The binder, a nanobody, covers a patch of helix, strand and loop on an ABM domain-containing protein from Actinomycetes. The patch combines a phenylalanine and several small side chains with a few charged ones. All structures and binding effects here come from a prediction model, and none from laboratory measurement.

Target: MPVMEVTRLRVASDKAAALGEARPAMLAAFSERPGFVRADLVRLSENEWLDLIVWESSADFAESRRRGADSPAVATFFAAIDAVIAGEEGQLWEA

Starting nanobody: DVQLVESGGGLVQPGGSLRLSCAASESLDGLPNMAWYRQGPGEQRELVAVILAFDYTYYADSVKGRFTISRDNAKNMVYLLMSNLRPEDTAVYYCNRYEDEPWGQGTQVTVSS

Computed backbone of the complex, before any changes:
Amino acid sequence: MPVMEVTRLRVASDKAAALGEARPAMLAAFSERPGFVRADLVRLSENEWLDLIVWESSADFAESRRRGADSPAVATFFAAIDAVIAGEEGQLWEA
Amino acid sequence: DVQLVESGGGLVQPGGSLRLSCAASESLDGLPNMAWYRQGPGEQRELVAVILAFDYTYYADSVKGRFTISRDNAKNMVYLLMSNLRPEDTAVYYCNRYEDEPWGQGTQVTVSS
Repeated sequence: MPVMEVTRLRVASDKAAALGEARPAMLAAFSERPGFVRADLVRLSENEWLDLIVWESSADFAESRRRGADSPAVATFFAAIDAVIAGEEGQLWEA
Repeated sequence: DVQLVESGGGLVQPGGSLRLSCAASESLDGLPNMAWYRQGPGEQRELVAVILAFDYTYYADSVKGRFTISRDNAKNMVYLLMSNLRPEDTAVYYCNRYEDEPWGQGTQVTVSS
């Protein structure tokens, strides 16, 4: 049963370029994780972003969380983040 | 401006353990990315461990499985637990925000028989 990881992030405006530049390599690393489906990175305002990641199951999301920043590519992406405002898991409801 | 003070270094025999502490002058709630670096004699400073958002951790290959970074935001503390220490771990260890400056005085770790 697919789930969506929904994360609201604070990113300083001077780190926005670094966040965006690190994203492709971070996604390449995430795509090797079990159950990765897709992800979208959304800039909501100058300093707030939304990261939306779909996993095939809640267990796949939990495994991804357990792996954490297991490579330089993932660590570089997360290093651009100033704060995690909120994080949620939702069941994906596709029409 | 956050002040960071490292402590807990010392002389230890190979195979020993040591816990380094990093005291922050301000709350770490808004500083998700904290790191330990080290600089050995005649060497350039290198990243040892980082703790990121969600308490995700990342380690240099040379310390994986032996070192553990952690933090206690309620106490404004970051820790580095070092186990199975080797002579090549001898260095001045620094705590800082990941990829930031300036640096404090650090704390000396010496691994010697």

Numbering runs sequentially along each chain, without an antibody numbering scheme. Each mutant is built on and compared with the baseline, the best design so far.

## Mutant 1

The binder changes P to Y at position 32 in CDR1, and L to P at 52 and Y to R at 56 in CDR2. By the model, it is less likely to bind.

In the baseline, P32 rests on target D82, L52 on target A75, F78 and A79, and Y56 on target R65, G68, A69 and F78, with a hydrogen bond to R65. The mutant cannot be placed reliably. An arginine facing target R65 may be repelled, though any of the replacements could be responsible.

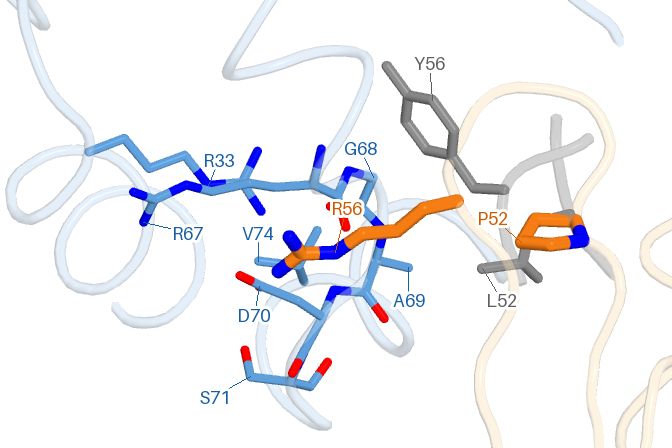
Y to R at 56 and L to P at 52, laid onto the baseline pose near target G68 and A69, with old side chains gray, new ones orange and target residues blue. Throughout, dashed lines are the polar contacts of just the one model drawn; the description keeps to bonds found in a majority of the models.

## Mutant 2

A single CDR1 replacement, N to P at position 33, makes binding far more likely in the model.

N33 hydrogen bonds to the backbone of target A79 and I81. Proline gives up those bonds but still packs against A79, and binder D29 gains a salt bridge to target R10. Proline restricts the backbone, so it may hold CDR1 in a shape worth more than the lost bonds. This becomes the baseline.

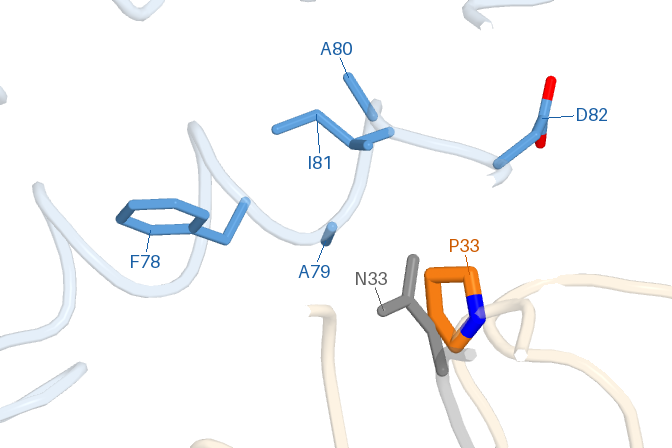
N to P at 33, beside target A79, I81 and D82.

## Mutant 3

Next come P to H at position 32, F to R at 54 in CDR2 and Y to H at 98 in CDR3. The predicted chance of binding falls sharply.

Baseline P32 only grazes target D82, while Y98 lies against target A79 and F54 nestles among target T7, R65, F78 and V84. No dependable pose emerges. Putting a charge into that largely nonpolar site is a plausible cause.

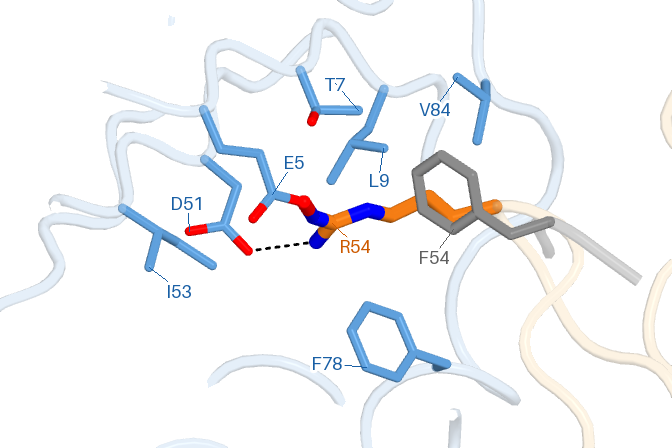
F to R at 54, with target T7, F78 and V84.

## Mutant 4

With L to V at position 52, T to P at 57 in CDR2 and D to S at 100 in CDR3, the model finds binding more likely.

Valine keeps target F78 and A79 but loses A75, and neighbouring binder A53 now packs against target F78 and I81. Position 57 still just brushes target A69, and position 100 has no lasting contact either way. CDR2 may have settled differently, but no single replacement can take the credit. All three carry forward.

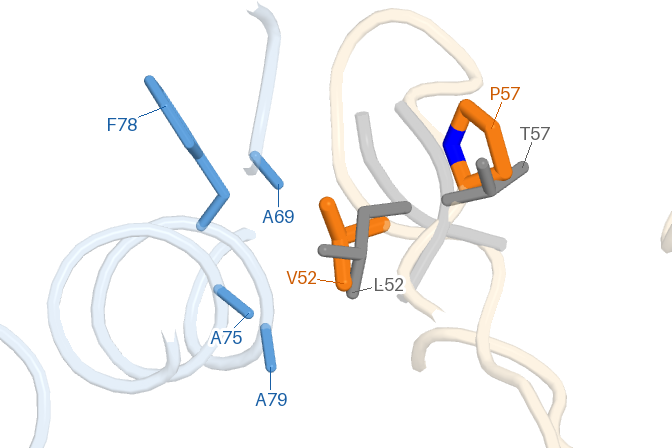
L to V at 52 and T to P at 57, near target A69, A75, F78 and A79.

## Mutant 5

This mutant combines P to H at position 32, Y to W at 56 and P to V at 57. It is much less likely to bind, by the model.

Tryptophan covers the same target residues as tyrosine did: R65, G68, A69 and F78. H32 packs against target D82, which proline hardly reached, and position 57 still skims target A69. These contacts do not explain the drop.

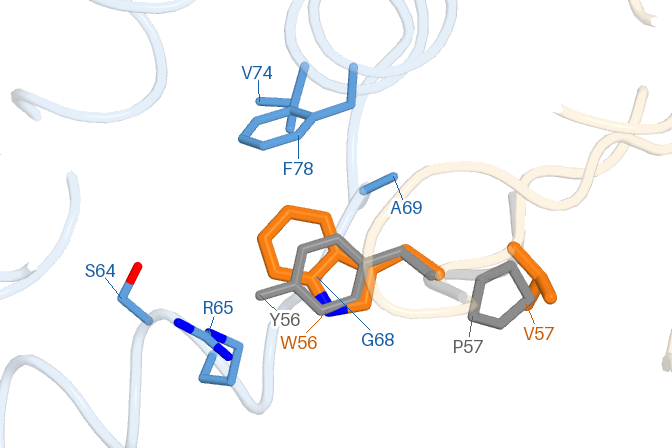
Y to W at 56 and P to V at 57, near target R65, A69 and F78.

## Mutant 6

Replacing G to R at position 30 in CDR1, P to N at 33 and F to L at 54 lowers the modelled likelihood of binding.

R30 loses glycine's faint touch on target R10 and D82. Leucine holds target F78 and V84 but no longer reaches T7 or R65, suggesting that it underfills the site. N33 regains a hydrogen bond to the backbone of target A79, and P32 packs against target D82, evidently without making up the difference.

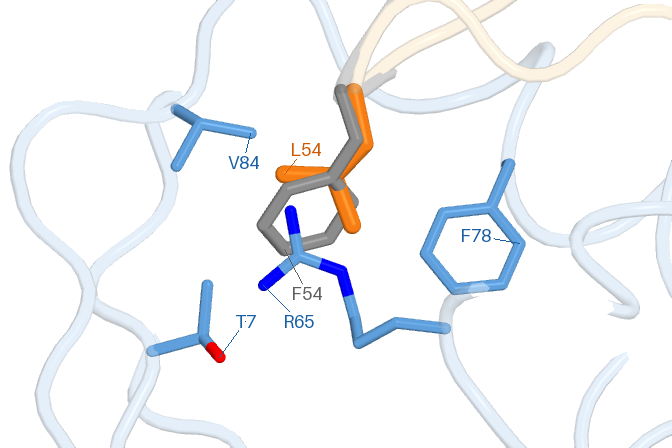
F to L at 54, among target T7, R65, F78 and V84.

## Mutant 7

Here the replacements are G to D at position 30, F to T at 54 and Y to F at 58 in CDR2. Binding becomes far less likely, the model predicts.

Baseline Y58 lies across target S71, P72 and A75. The mutant has no trustworthy pose. Phenylalanine removes only a hydroxyl at 58, whereas threonine removes the whole ring at 54, and D30 may bring like charge near target D82.

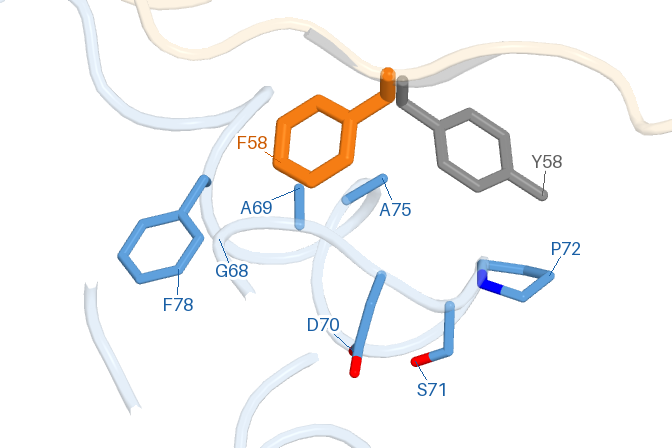
Y to F at 58, laid onto the baseline pose by target S71, P72 and A75.

## Mutant 8

The model rates G to P at position 30, V to T at 52 and Y to H at 58 as much less likely to bind.

It finds no convincing placement. Threonine resembles valine in shape but would offer a hydroxyl to nonpolar target F78 and A79. Histidine is smaller than the tyrosine covering target P72, and proline could distort CDR1.

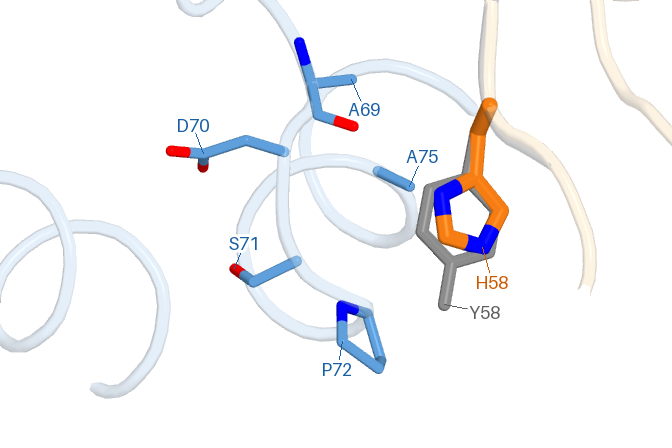
Y to H at 58, laid onto the baseline pose near target P72 and A75.

## Mutant 9

G to K at position 30, F to L at 54 and Y to R at 56 together leave binding far less likely by the model.

The pose is uncertain. Both aromatic rings that met target R65 and F78 are gone, and the new positive charges could meet repulsion from target R10 and R65.

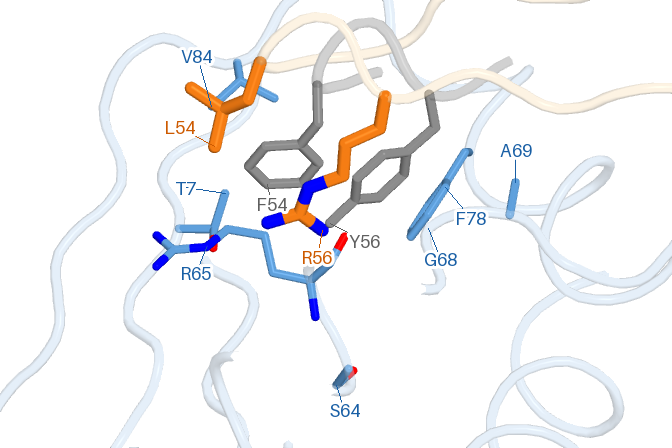
F to L at 54 and Y to R at 56, near target R65, F78 and V84.

## Mutant 10

The binder takes L to N at position 31 in CDR1, V to S at 52 and A to I at 53 in CDR2. Its predicted likelihood of binding drops steeply.

Baseline L31 scarcely meets target D82, while V52 and A53 both press on target F78. With no reliable pose, we can only infer that serine offers too little nonpolar surface or that isoleucine crowds its site.

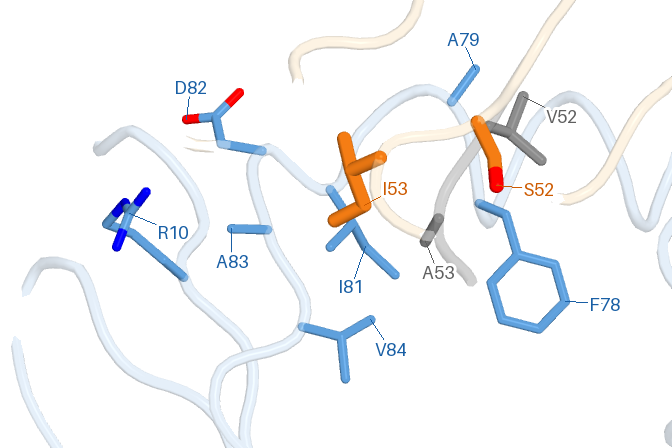
A to I at 53 and V to S at 52, laid onto the baseline pose by target F78, A79 and I81.

## Mutant 11

The replacements are L to G at position 31, V to L at 52 and A to P at 53. By the model, this mutant is more likely to bind.

Leucine recovers target A75 alongside F78 and A79, and proline keeps alanine's packing against target F78 and I81. Position 31 still barely reaches target D82, but binder G30 gains a backbone-to-backbone hydrogen bond with target V84. Glycine at 31 may let CDR1 bend toward that strand, although its effect is not isolated. This is the new baseline.

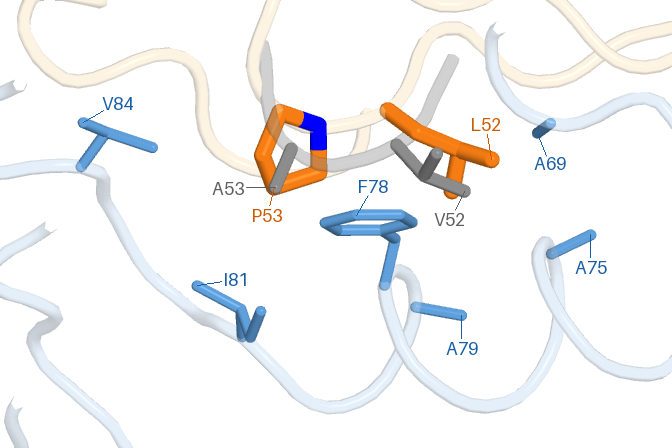
V to L at 52 and A to P at 53, against target A75, F78, A79 and I81.

## Mutant 12

With G to A at position 30, L to D at 52 and Y to K at 56, modelled binding is far less likely.

No secure pose remains. Aspartate would bury a charge where leucine covers target F78. Lysine would face target R65, to which baseline Y56 again hydrogen bonds, and alanine might disturb the backbone bond to target V84.

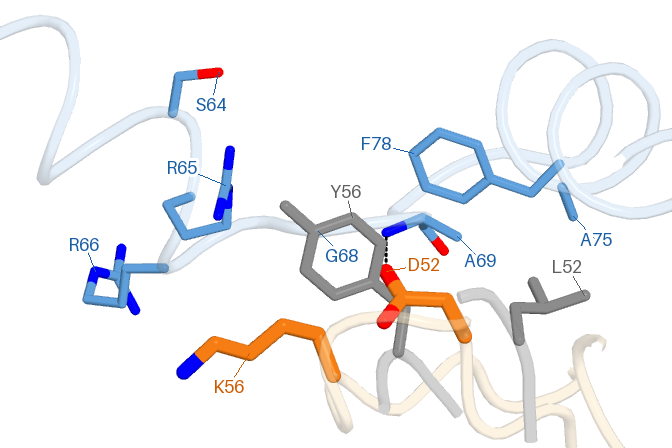
Y to K at 56 and L to D at 52, near target R65, A75 and F78.

## Mutant 13

CDR2 receives P to S at position 53, F to L at 54 and Y to F at 56. The model considers the result much less likely to bind.

The mutant cannot be positioned with confidence. All three original residues touch target F78, so looser packing there could be the cause. Phenylalanine also lacks the hydroxyl for bonding to target R65.

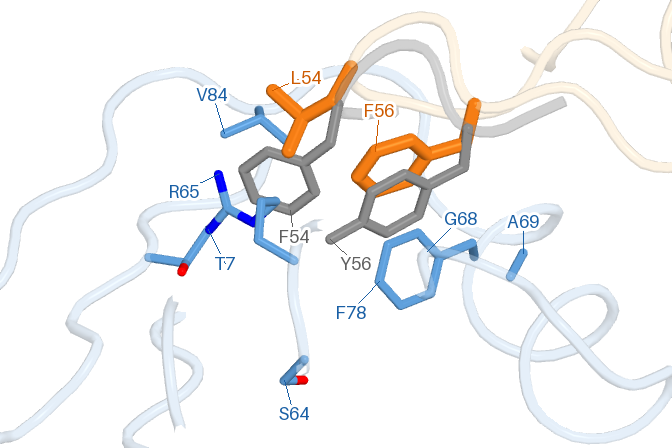
Y to F at 56 and F to L at 54, near target R65, F78 and V84.

## Mutant 14

On its own, L to V at position 52 greatly reduces the predicted chance of binding.

Leucine spans target A75, F78 and A79, whereas the valine mutant has no dependable pose. Yet the same replacement was part of the gain in mutant 4. Its companions may have masked a cost there, or the shorter side chain may suit binder A53 better than P53.

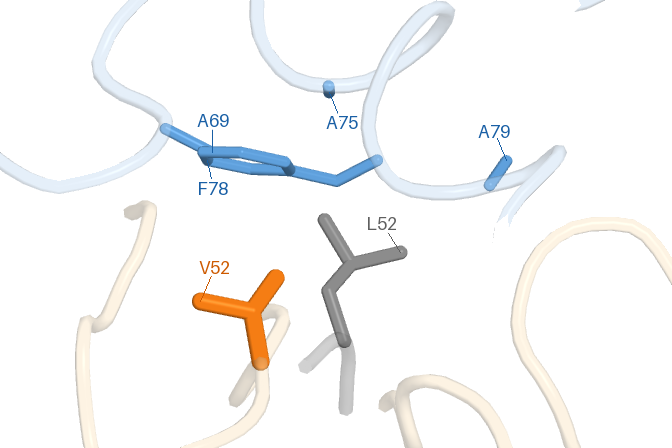
L to V at 52, beside target A75, F78 and A79.

## Mutant 15

F to Y at position 54, Y to Q at 56 and Y to M at 58 give a mutant far less likely to bind, according to the model.

Its placement is unresolved. Flexible chains replace the rings over target G68 and A69 and over target P72 and A75, probably covering them poorly. The added hydroxyl at 54 may also fit badly near target V84.

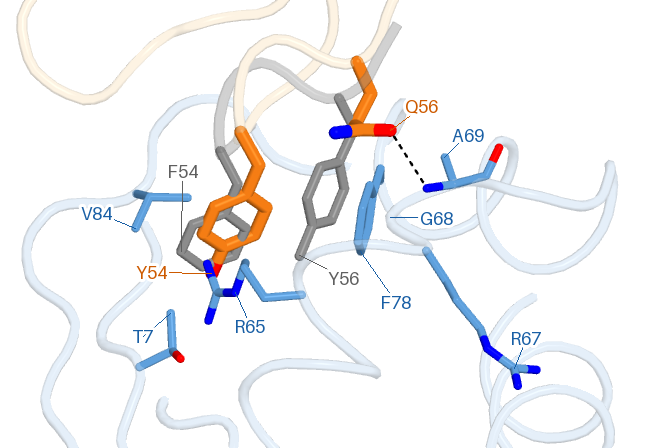
Y to Q at 56 and F to Y at 54, near target R65, F78 and V84.

## Mutant 16

After G to S at position 31, the binder is about as likely to bind as before, by the model.

Glycine's marginal contact with target D82 disappears, and serine makes no steady one. Glycine's particular flexibility therefore seems dispensable here. The baseline keeps G31.

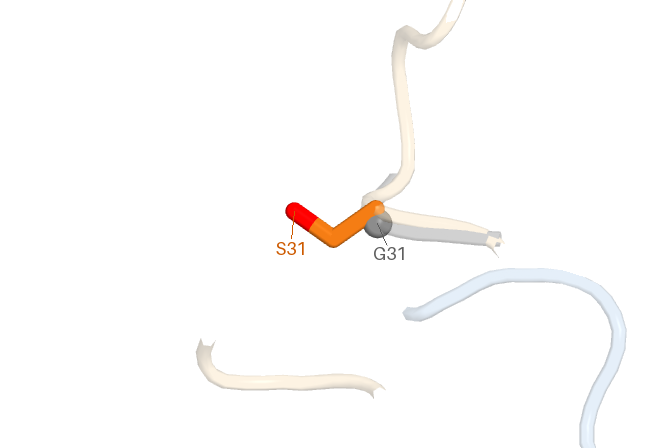
G to S at 31, with no target residue close enough to be drawn.

## Mutant 17

This mutant carries P to F at position 33, P to F at 53 and E to D at 99 in CDR3. In the model, binding is much less likely.

Baseline P33 fits against target A79, I81 and D82, and P53 against target F78 and I81, while E99 has no stable contact. No credible pose is found. Bulky rings may not fit these sites, and losing the prolines could loosen both loops.

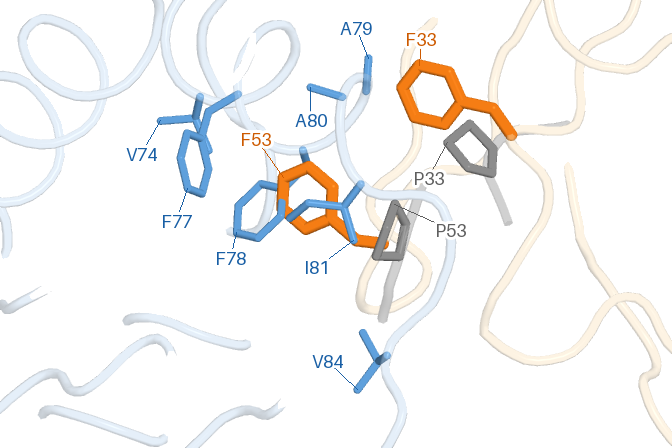
P to F at both 33 and 53, laid onto the baseline pose by target F78, A79 and I81.

## What the target asks of a binder

The best design is mutant 11, which differs from the start by G31, P33, P53, P57 and S100. The model finds it far more likely to bind than the starting nanobody, with moderate confidence in the interface.

Final nanobody: DVQLVESGGGLVQPGGSLRLSCAASESLDGGPPMAWYRQGPGEQRELVAVILPFDYPYYADSVKGRFTISRDNAKNMVYLLMSNLRPEDTAVYYCNRYESEPWGQGTQVTVSS

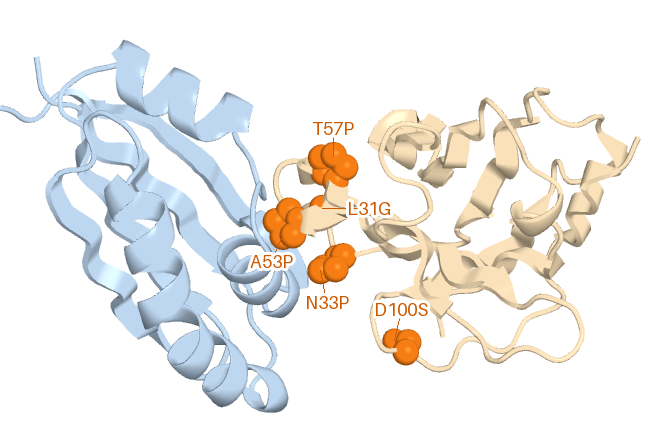
The final complex, with the target pale blue, the binder pale orange and side chains that differ from the start as orange spheres.

The predictions favor a close, mostly nonpolar fit around target F78 and A79. Binder CDR2 supplies most of it: leucine at 52, compact proline at 53, phenylalanine at 54 reaching target T7 and V84, tyrosine at 56 bonding to target R65, and tyrosine at 58 over target P72 and A75. Binder Y98 adds cover on target A79.

In CDR1 they favor proline at 33, the only gain traced to a single replacement, and glycine at 30, whose backbone pairs with target V84. Position 31 accepts either glycine or serine.

The predictions argue against shortening L52 in this final setting. They also disfavor charged or polar replacements at 52, 54 and 56, bulk at 33 and 53, and changes to the CDR2 aromatic rings, although those lessons rest on combined replacements and are less certain position by position.